Designing a small binder for a DUF1798 family protein

The target is a DUF1798 family protein from Evansella, possibly a single domain of it. The binding site spans two helices and their neighbouring loops.

The target sequence is: MNSSNERLKIITVKLQKMNKQALKNFEQYALNKTSADFQSEVKPFADEVNELANEWRSLATEFIYQAKPKYIQQTLIDNAHENMQIEAVTCFQGDTKRKRFMERNKSISFLLDGILSTLNEKQY

The starting binder has 64 residues: MTPEERKRAEKRLLEQLEAYREIKRSWSPGNNAGMIRALKRFFRRQAEKFPEEIREEVERVLNE

The two are predicted to dock like this:
């Protein structure tokens, strides 16, 4: 396992945690029909997600180029990246539609799980 | 909402737009389009309840 794959694993786990936190944020703000304060809540979360997701995309792109996993293509990487960026903000808005949010959240979760599974299996 | 409360809310919105500019300047080069689109939508939704001159200022900043 090279250092880029180790970094990819670490960042993917961090993004899984951010995705779970986004769901908690969504439930909080949807319940109250309110939006979070931008400077104290949205900005620090969005900044962290954006930085991690951009590095993640670069590392995941390199990983699938080298490992050529059968079921993970570049379009899935690009879609997960965009979905994480969108979710990082919409999870703080009380008027976000539940069906759309949950579909995005689950899509992110499935892809991140797939990256970790593939990373764990490539050793064999 | 009183006139004083509205003025405070307008000032707060404009302060949050400055924080948006700062976070945007701090981002690494790369694909930030999804994040920018999501933040523009966030601020447009916040601005809906404000007078036209405030909404126009929000649009000006978001389109920089």
């Amino acid at each position: 396992m090279n250092s880029s794959n180790e970094r990819l694993k670490i960042i993917t786990v961090k993004l899984q945690k951010m995705n779970k936190q986004a769901l908690k944020n969504f439930e909080q703000y949807a319940l109250n029909k309110t939006s979070a304060d931008f400077q104290s809540e949205v900005k620090p979360f969005a900044d962290e997600v954006n930085e991690l997701a951009n590095e993640w995309r670069s590392l995941a792109t390199e990983f699938i180029y080298q490992a050529k996993p059968k079921y993970i293509q570049q379009t899935l990487i690009d879609n997960a990246h965009e979905n994480m960026q969108i979710e990082a903000v919409t999870c703080f808005q009380g008027d976000t539609k539940r069906k759309r949010f949950m579909e995005r959240n689950k899509s992110i979760s499935f892809l991140l799980d797939g990256i970790l599974s593939t990373l764990n299996e490539k050793q064999y | 909402m009183t006139p004083e409360e509205r003025k405070r809310a307008e000032k707060r919105l404009l302060e949050q737009l400055e924080a948006y500019r700062e976070i945007k300047r701090s981002w690494s080069p790369g694909n930030n389009a999804g994040m920018i689109r999501a933040l523009k939508r966030f601020f447009r939704r916040q601005a809906e309840k404000f007078p036209e001159e405030i909404r126009e200022e929000v649009e000006r900043v978001l389109n920089e």

Nothing here is measured in a lab: the structures and the effect of every change are computed predictions.

The binder's first helix lies along target Asp37, Phe38 and Lys43, its loop reaches target Asp47, and its second helix crosses target Gln85, Val89 and Gln93. Each candidate carries substitutions in the parent sequence, the best binder so far.

What happens when binder Glu10 goes to Asp, Arg12 to Tyr, Ile23 to Ala and Phe42 to Trp? Predicted affinity is higher, and all four enter the parent sequence. On the first helix, Asp10 has no steady contact, Tyr12 replaces a salt bridge to target Asp37 with a hydrogen bond, and Ala23 keeps target Lys43 but leaves Asp47. On the second, the larger Trp42 trades target Phe38 for Ser35, Ala36 and Phe92. Broader packing may help, but no single substitution can claim the gain.

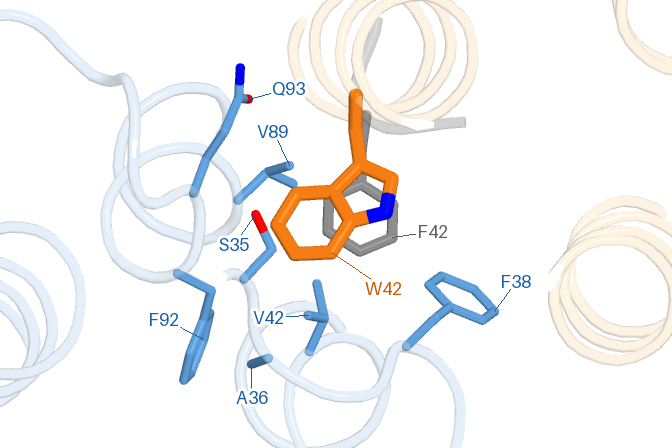
Binder Phe42 to Trp near target Phe38, Val89 and Phe92, with the old side chain gray, the new one orange and target residues blue. In every panel, a dashed line is a polar contact in that particular model; the discussion ignores those that don't recur across predictions.

How does the second helix take Arg41 to Gln and Gln46 to Thr? The pair is expected to hurt. Binder Arg41 grazes target Gln93 and binder Gln46 hydrogen-bonds to target Ser35, whereas neither replacement holds a contact, perhaps for lack of reach.

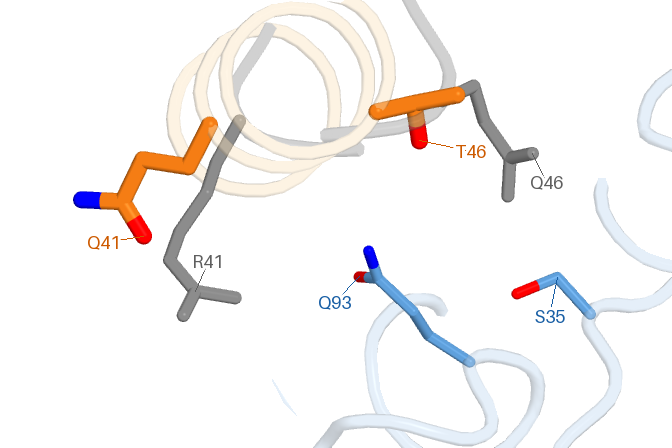
Binder Gln46 to Thr and Arg41 to Gln, with target Ser35 and Gln93.

What of Arg37 to Tyr, Ala38 to Phe, Leu39 to Val and Arg45 to Asp on that helix? They are predicted to be tolerated, and the parent sequence stays. Salt bridges to target Glu82 and Asp95 disappear, and the new Asp sits near the like-charged Asp95. However, binder Arg41 now pairs with that target residue, the new Phe rests on target Ile86 and Thr90, and Val keeps leucine's partners. Gains may offset losses.

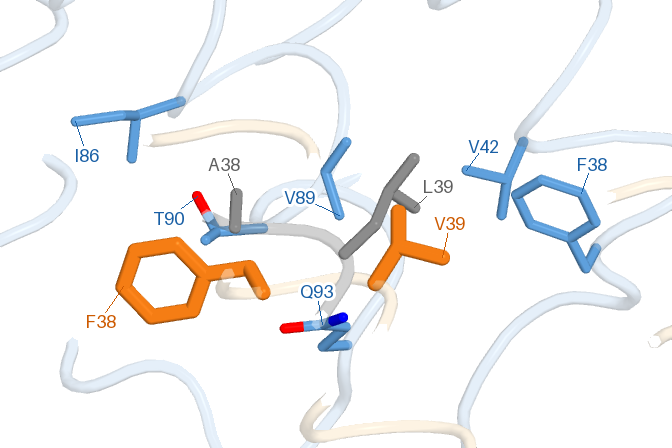
Binder Ala38 to Phe and Leu39 to Val, with target Phe38, Ile86, Val89 and Thr90.

What follows from changing binder Ala19 to Ile and Phe43 to Tyr? Predicted affinity is much lower. The original residues meet target Phe38 from different helices. Ile keeps that contact but loses target Gln39, Tyr has no steady partner, and the binder shifts. Added bulk or the polar hydroxyl may disturb the fit around the target's ring.

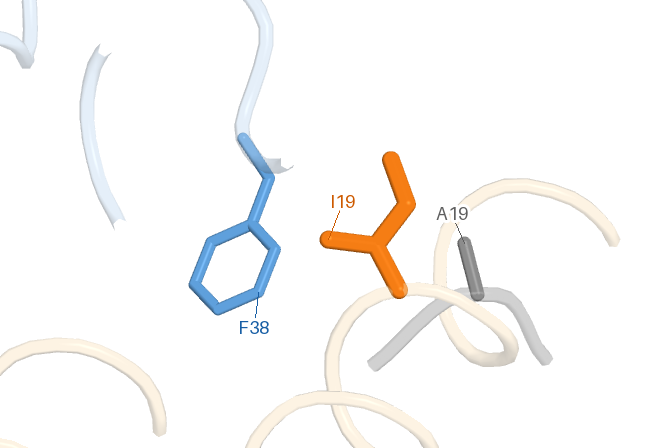
Binder Ala19 to Ile beside target Phe38, with the old binder laid onto the new pose.

How do Ala33 to Pro, Gly34 to Thr, Ala38 to Leu and Leu39 to Ile fare in the second helix? The predicted effect is strongly negative. Thr gains a hydrogen bond to target Glu82, but binder Arg37 loses its salt bridge there. The new Leu keeps target Ile86 but loses Val89, while the new Ile retains its predecessor's partners. Proline gives up a glancing contact with target Gln85 and might also strain the helix.

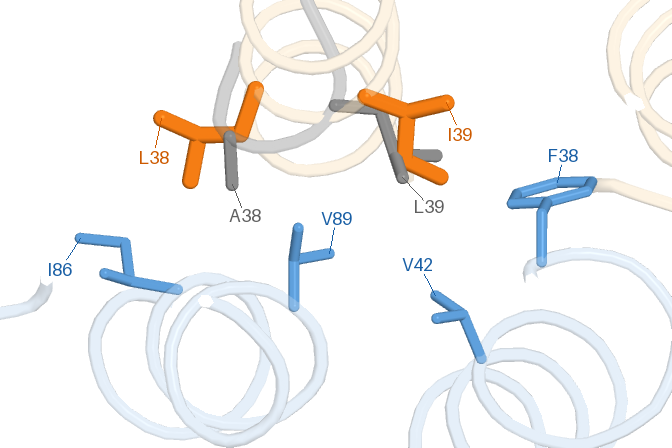
Binder Ala38 to Leu and Leu39 to Ile, with target Phe38, Ile86 and Val89.

And Asn31 to Lys with Gly34 to Ile, near the start of that helix? This pair is predicted to be advantageous and joins the parent sequence. Both old residues make backbone hydrogen bonds to target Gln85. Lys instead makes one to target Asn54, while Ile lies against target Glu82 and Gln85. Polar residues have nonpolar stems, and covering them plausibly helps, though neither substitution is tested alone.

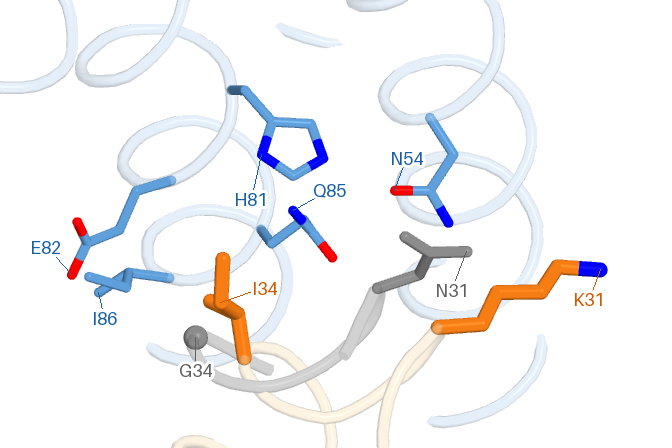
Binder Asn31 to Lys and Gly34 to Ile, with target Asn54, Glu82 and Gln85.

What do binder Tyr20 to Phe and Phe43 to Leu do? Predicted affinity is about unchanged, so the parent sequence stands. Both positions let go of target Phe38, and the binder moves, its Tyr12 leaving target Asp37 for Lys33 and Gly94. Those new contacts may compensate.

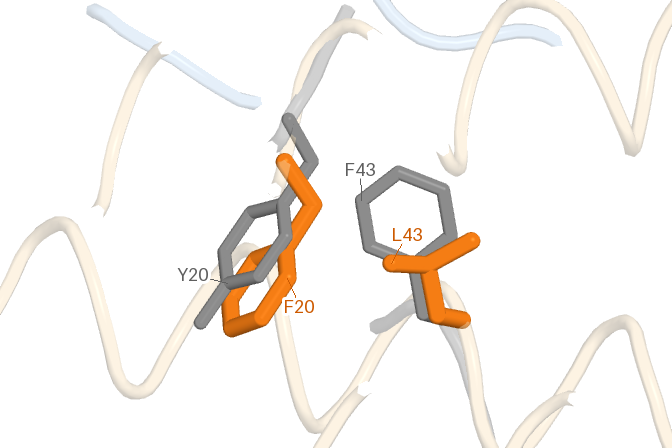
Binder Tyr20 to Phe and Phe43 to Leu, with the old binder laid onto the new pose and no target residue close enough to draw.

Where do binder Tyr12 to Ser, Gln16 to Glu, Ile34 to Gly and Trp42 to Phe lead? They are predicted to be harmless, but are not kept. Ser loses the hydrogen bond to target Asp37, and Glu brings a like charge near it while preserving bonds to the target backbone. Gly exchanges packing for a backbone bond to target Gln85, and Phe keeps target Val42, Val89 and Gln93 but loses Phe38. The contacts do not readily explain the lack of change.

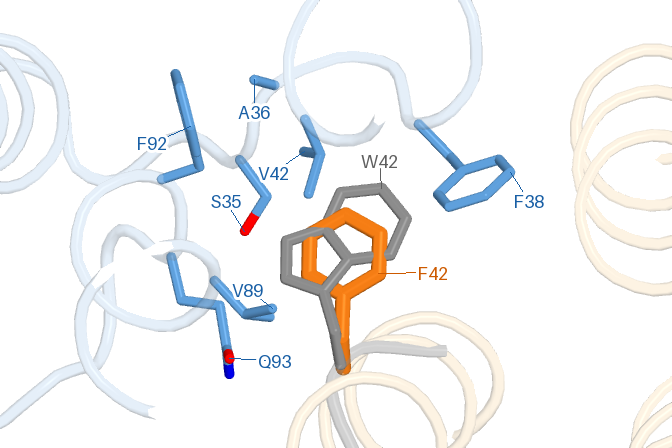
Binder Trp42 to Phe, with target Phe38, Val42, Val89 and Gln93.

What if binder Tyr12 goes to Asn, Lys31 to Tyr, Ala38 to Ile and Gln46 to Ala? The set is predicted to be very damaging. Asn loses target Asp37, and the new Tyr trades the backbone bond to target Asn54 for contacts with Asp47 and Asn50. Ile adds target Ile86, while position 46 has no steady partner either way. New contacts alone evidently do not ensure a better prediction.

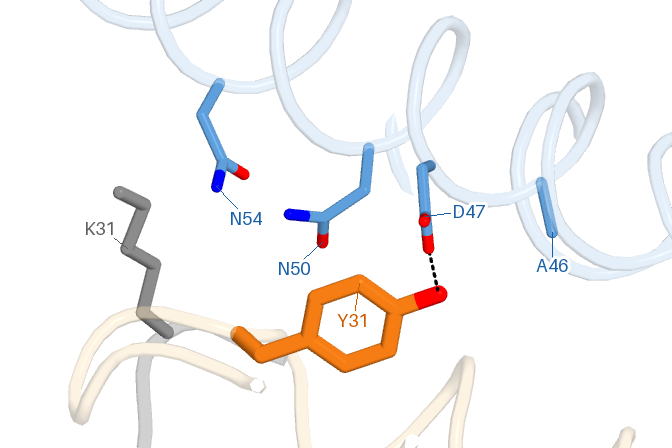
Binder Lys31 to Tyr, with target Asp47, Asn50 and Asn54.

How does the binder respond to Lys31 to Glu and Phe43 to Ala? Predicted affinity is lower. Glu drops the bond to target Asn54 and only brushes Asn50, while Ala does not reach target Phe38. The binder shifts, as in every candidate that replaces its Phe43, suggesting that this ring helps set its position.

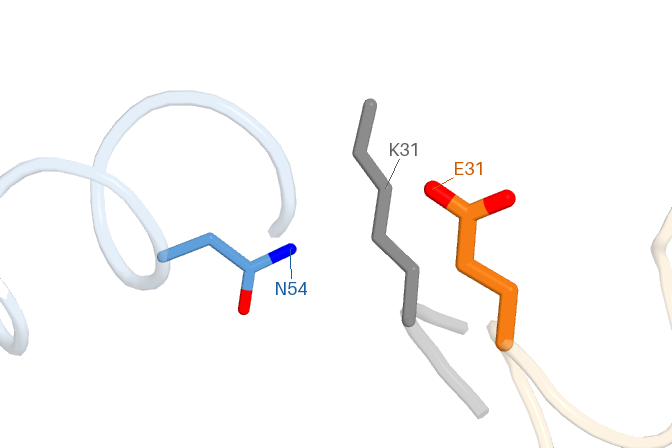
Binder Lys31 to Glu beside target Asn54.

What comes of Ala38 to Ser and Leu39 to Tyr, midway along the second helix? They are expected to hurt badly. Ser still touches target Val89. Tyr keeps leucine's partners, extends to target Lys43 and Ala46, and hydrogen-bonds to target Asp47, which loses its bond to binder Trp27. The long polar ring may be displacing a useful interaction.

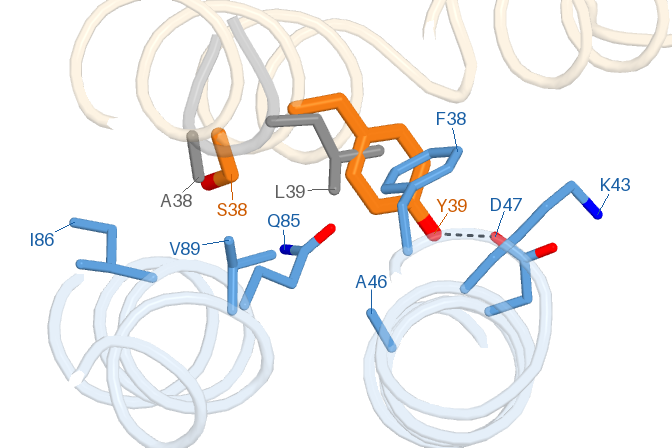
Binder Leu39 to Tyr and Ala38 to Ser, with target Phe38, Lys43, Asp47 and Val89.

How about binder Ala19 to Asn with Leu39 to Met? The predicted effect is negative. Met preserves the contacts with target Phe38 and Val89. Asn abandons alanine's packing against target Phe38 and Gln39 and bonds to Asp37, which loses its bond to binder Tyr12. A small nonpolar residue may suit position 19 better.

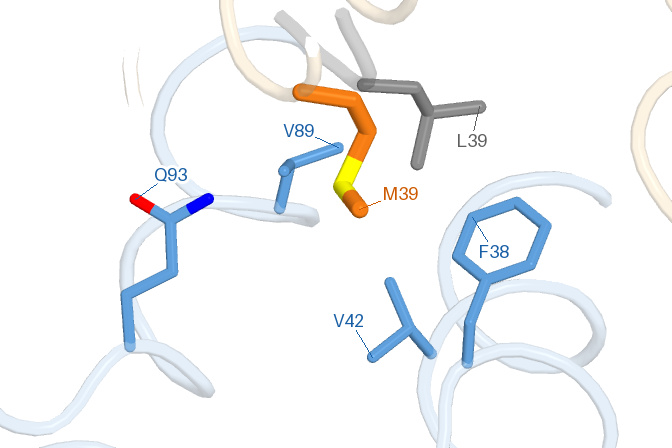
Binder Leu39 to Met, with target Phe38, Val42 and Val89.

What is the effect of binder Thr2 to Ser, Trp27 to Tyr, Ala38 to Met and Gln46 to Glu? Together they are predicted to be harmful. Position 2 makes no steady contact, the loop's Tyr keeps the hydrogen bond to target Asp47, and Glu gains one to target Ser35. Met adds target Ile86, but neighbouring binder Leu39 comes off target Val89, which may account for the decline.

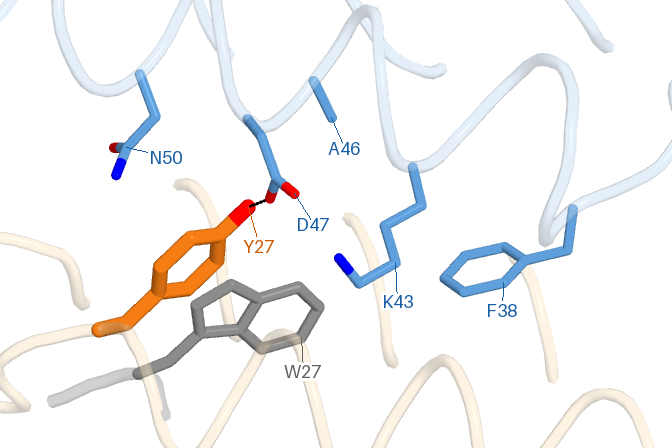
Binder Trp27 to Tyr, with target Lys43, Asp47 and Asn50.

How do Met35 to Gln and Trp42 to Phe play out on the second helix? Predicted affinity is far lower. Met rests on target Ala46 and Asn50, whereas Gln bonds to the backbone of target Ala46 and Gln85. Phe loses target Phe38, Val42 and Val89, touching only Ser35 and Gln93. Burying a polar amide may cost more than its hydrogen bonds repay.

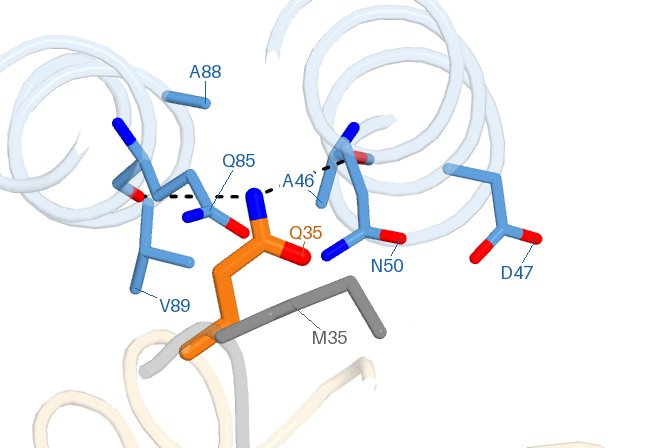
Binder Met35 to Gln, with target Ala46, Asn50, Gln85 and Val89.

What about binder Tyr12 to Ser, Ala23 to Ser, Lys31 to Tyr and Leu39 to Phe? This candidate is predicted to be severely damaging. Positions 12 and 31 lose their bonds to target Asp37 and Asn54, while position 23 stays on target Lys43. Phe reaches target Ala46, and binder Trp27 again loses its bond to target Asp47, hinting that a ring at position 39 crowds the interface.

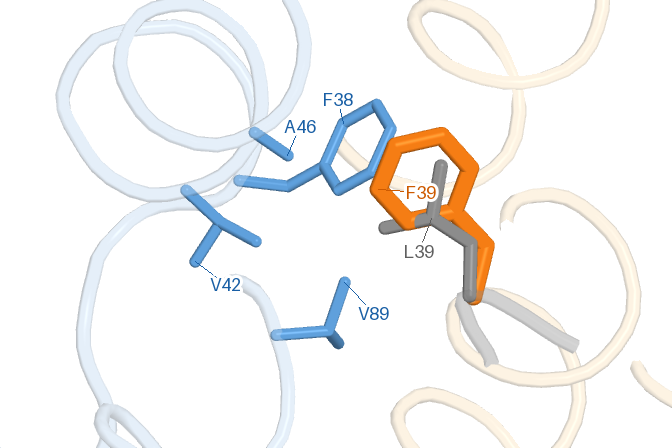
Binder Leu39 to Phe, with target Phe38, Ala46 and Val89.

What happens with binder Lys31 to His and Leu39 to Thr? The predicted effect is sharply negative. His only skims target Asn54, without the backbone bond. Thr loses target Val89, and binder Trp42 slips off target Val42 and Val89. Thr is about the size of the Val tolerated earlier, so its polarity may be at fault, though the accompanying substitutions differ.

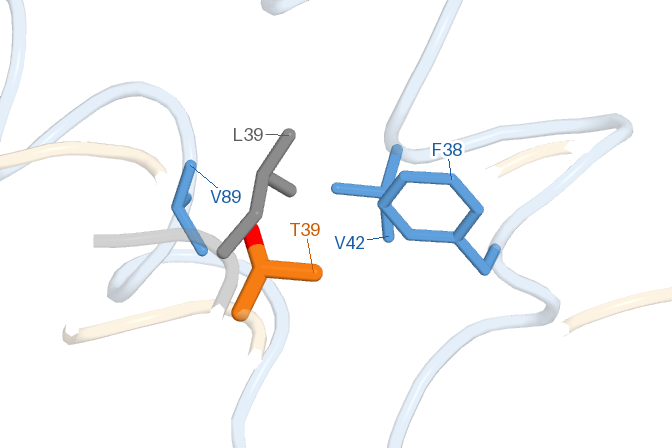
Binder Leu39 to Thr, with target Phe38, Val42 and Val89.

And if binder Met35 goes to Pro and Trp42 to Phe? That is expected to hurt greatly. The complex is too uncertain to show what replaces methionine's contacts with target Ala46 and Asn50, or tryptophan's around target Val89. Proline lacks a backbone NH and may disrupt the second helix.

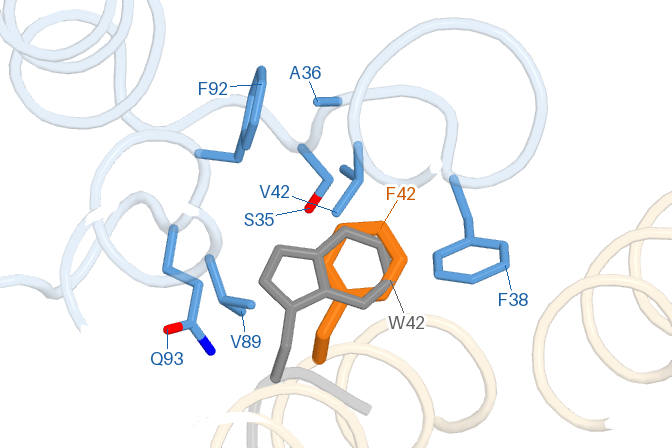
Binder Trp42 to Phe, with target Phe38, Val42 and Val89.

What does pairing binder Trp27 to Tyr with Trp42 to Phe give? Predicted affinity is higher, and both are carried forward. Tyr leaves target Lys43 but still packs against and hydrogen-bonds to Asp47. Phe keeps target Val42, Val89 and Gln93 and swaps Phe38 for Ser35. Binder Ala23 now meets target Phe38, and binder Gln46 meets target Ser35, so the smaller rings may let the helices settle closer. Each substitution also appears in poorer candidates, so context seems to matter.

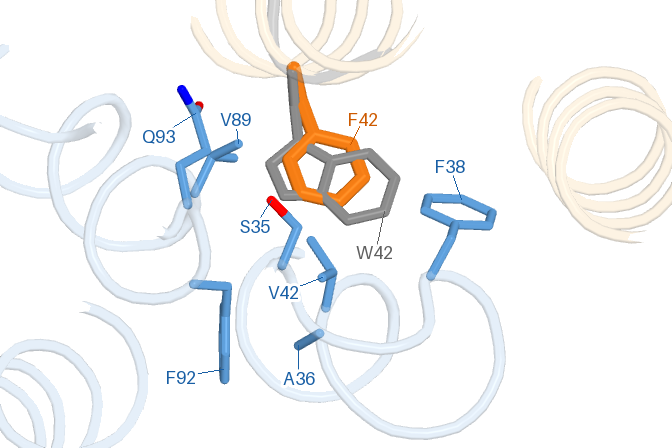
Binder Trp42 to Phe, with target Ser35, Val42, Val89 and Gln93.

This candidate is the best overall, with a confidently modelled interface and predicted affinity far above the start. It carries Glu10 to Asp, Arg12 to Tyr, Ile23 to Ala, Trp27 to Tyr, Asn31 to Lys and Gly34 to Ile, with position 42 back at Phe.

Its sequence is: MTPEERKRADKYLLEQLEAYREAKRSYSPGKNAIMIRALKRFFRRQAEKFPEEIREEVERVLNE

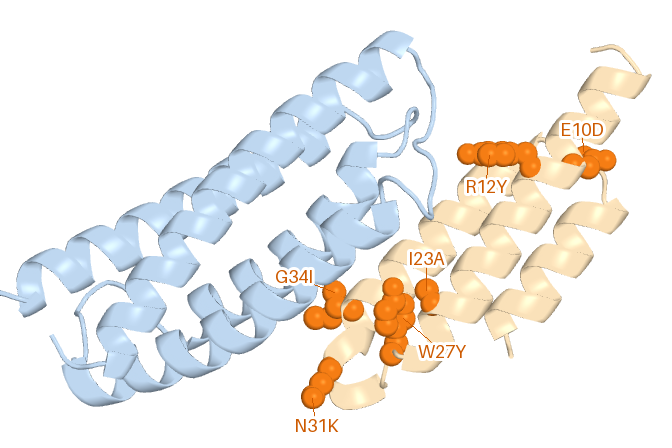
The whole final complex, with the target pale blue, the binder pale orange and side chains that differ from the start as orange spheres.

What, then, does this target want? Since substitutions always come in groups, the lessons are inferences. The predictions favor a nonpolar core around target Phe38, Ala46 and Val89, built from small binder residues at 19, 23 and 38, Met35, Leu39, and aromatic rings at 20, 42 and 43. Around it they favor hydrogen-bond donors at binder positions 12 and 16 for target Asp37 and at 27 for target Asp47, together with binder Lys31 and Ile34. Binder Arg37 and Arg45 pair with target Glu82 and Asp95, though those bridges appear replaceable.

In the binder, the predictions argue against Gln or Pro at 35, aromatic or polar residues at 39, and larger residues at 19. Most candidates that alter Ala38 fare worse, the one with Phe being the exception, and all that replace Phe43 move the binder on its target.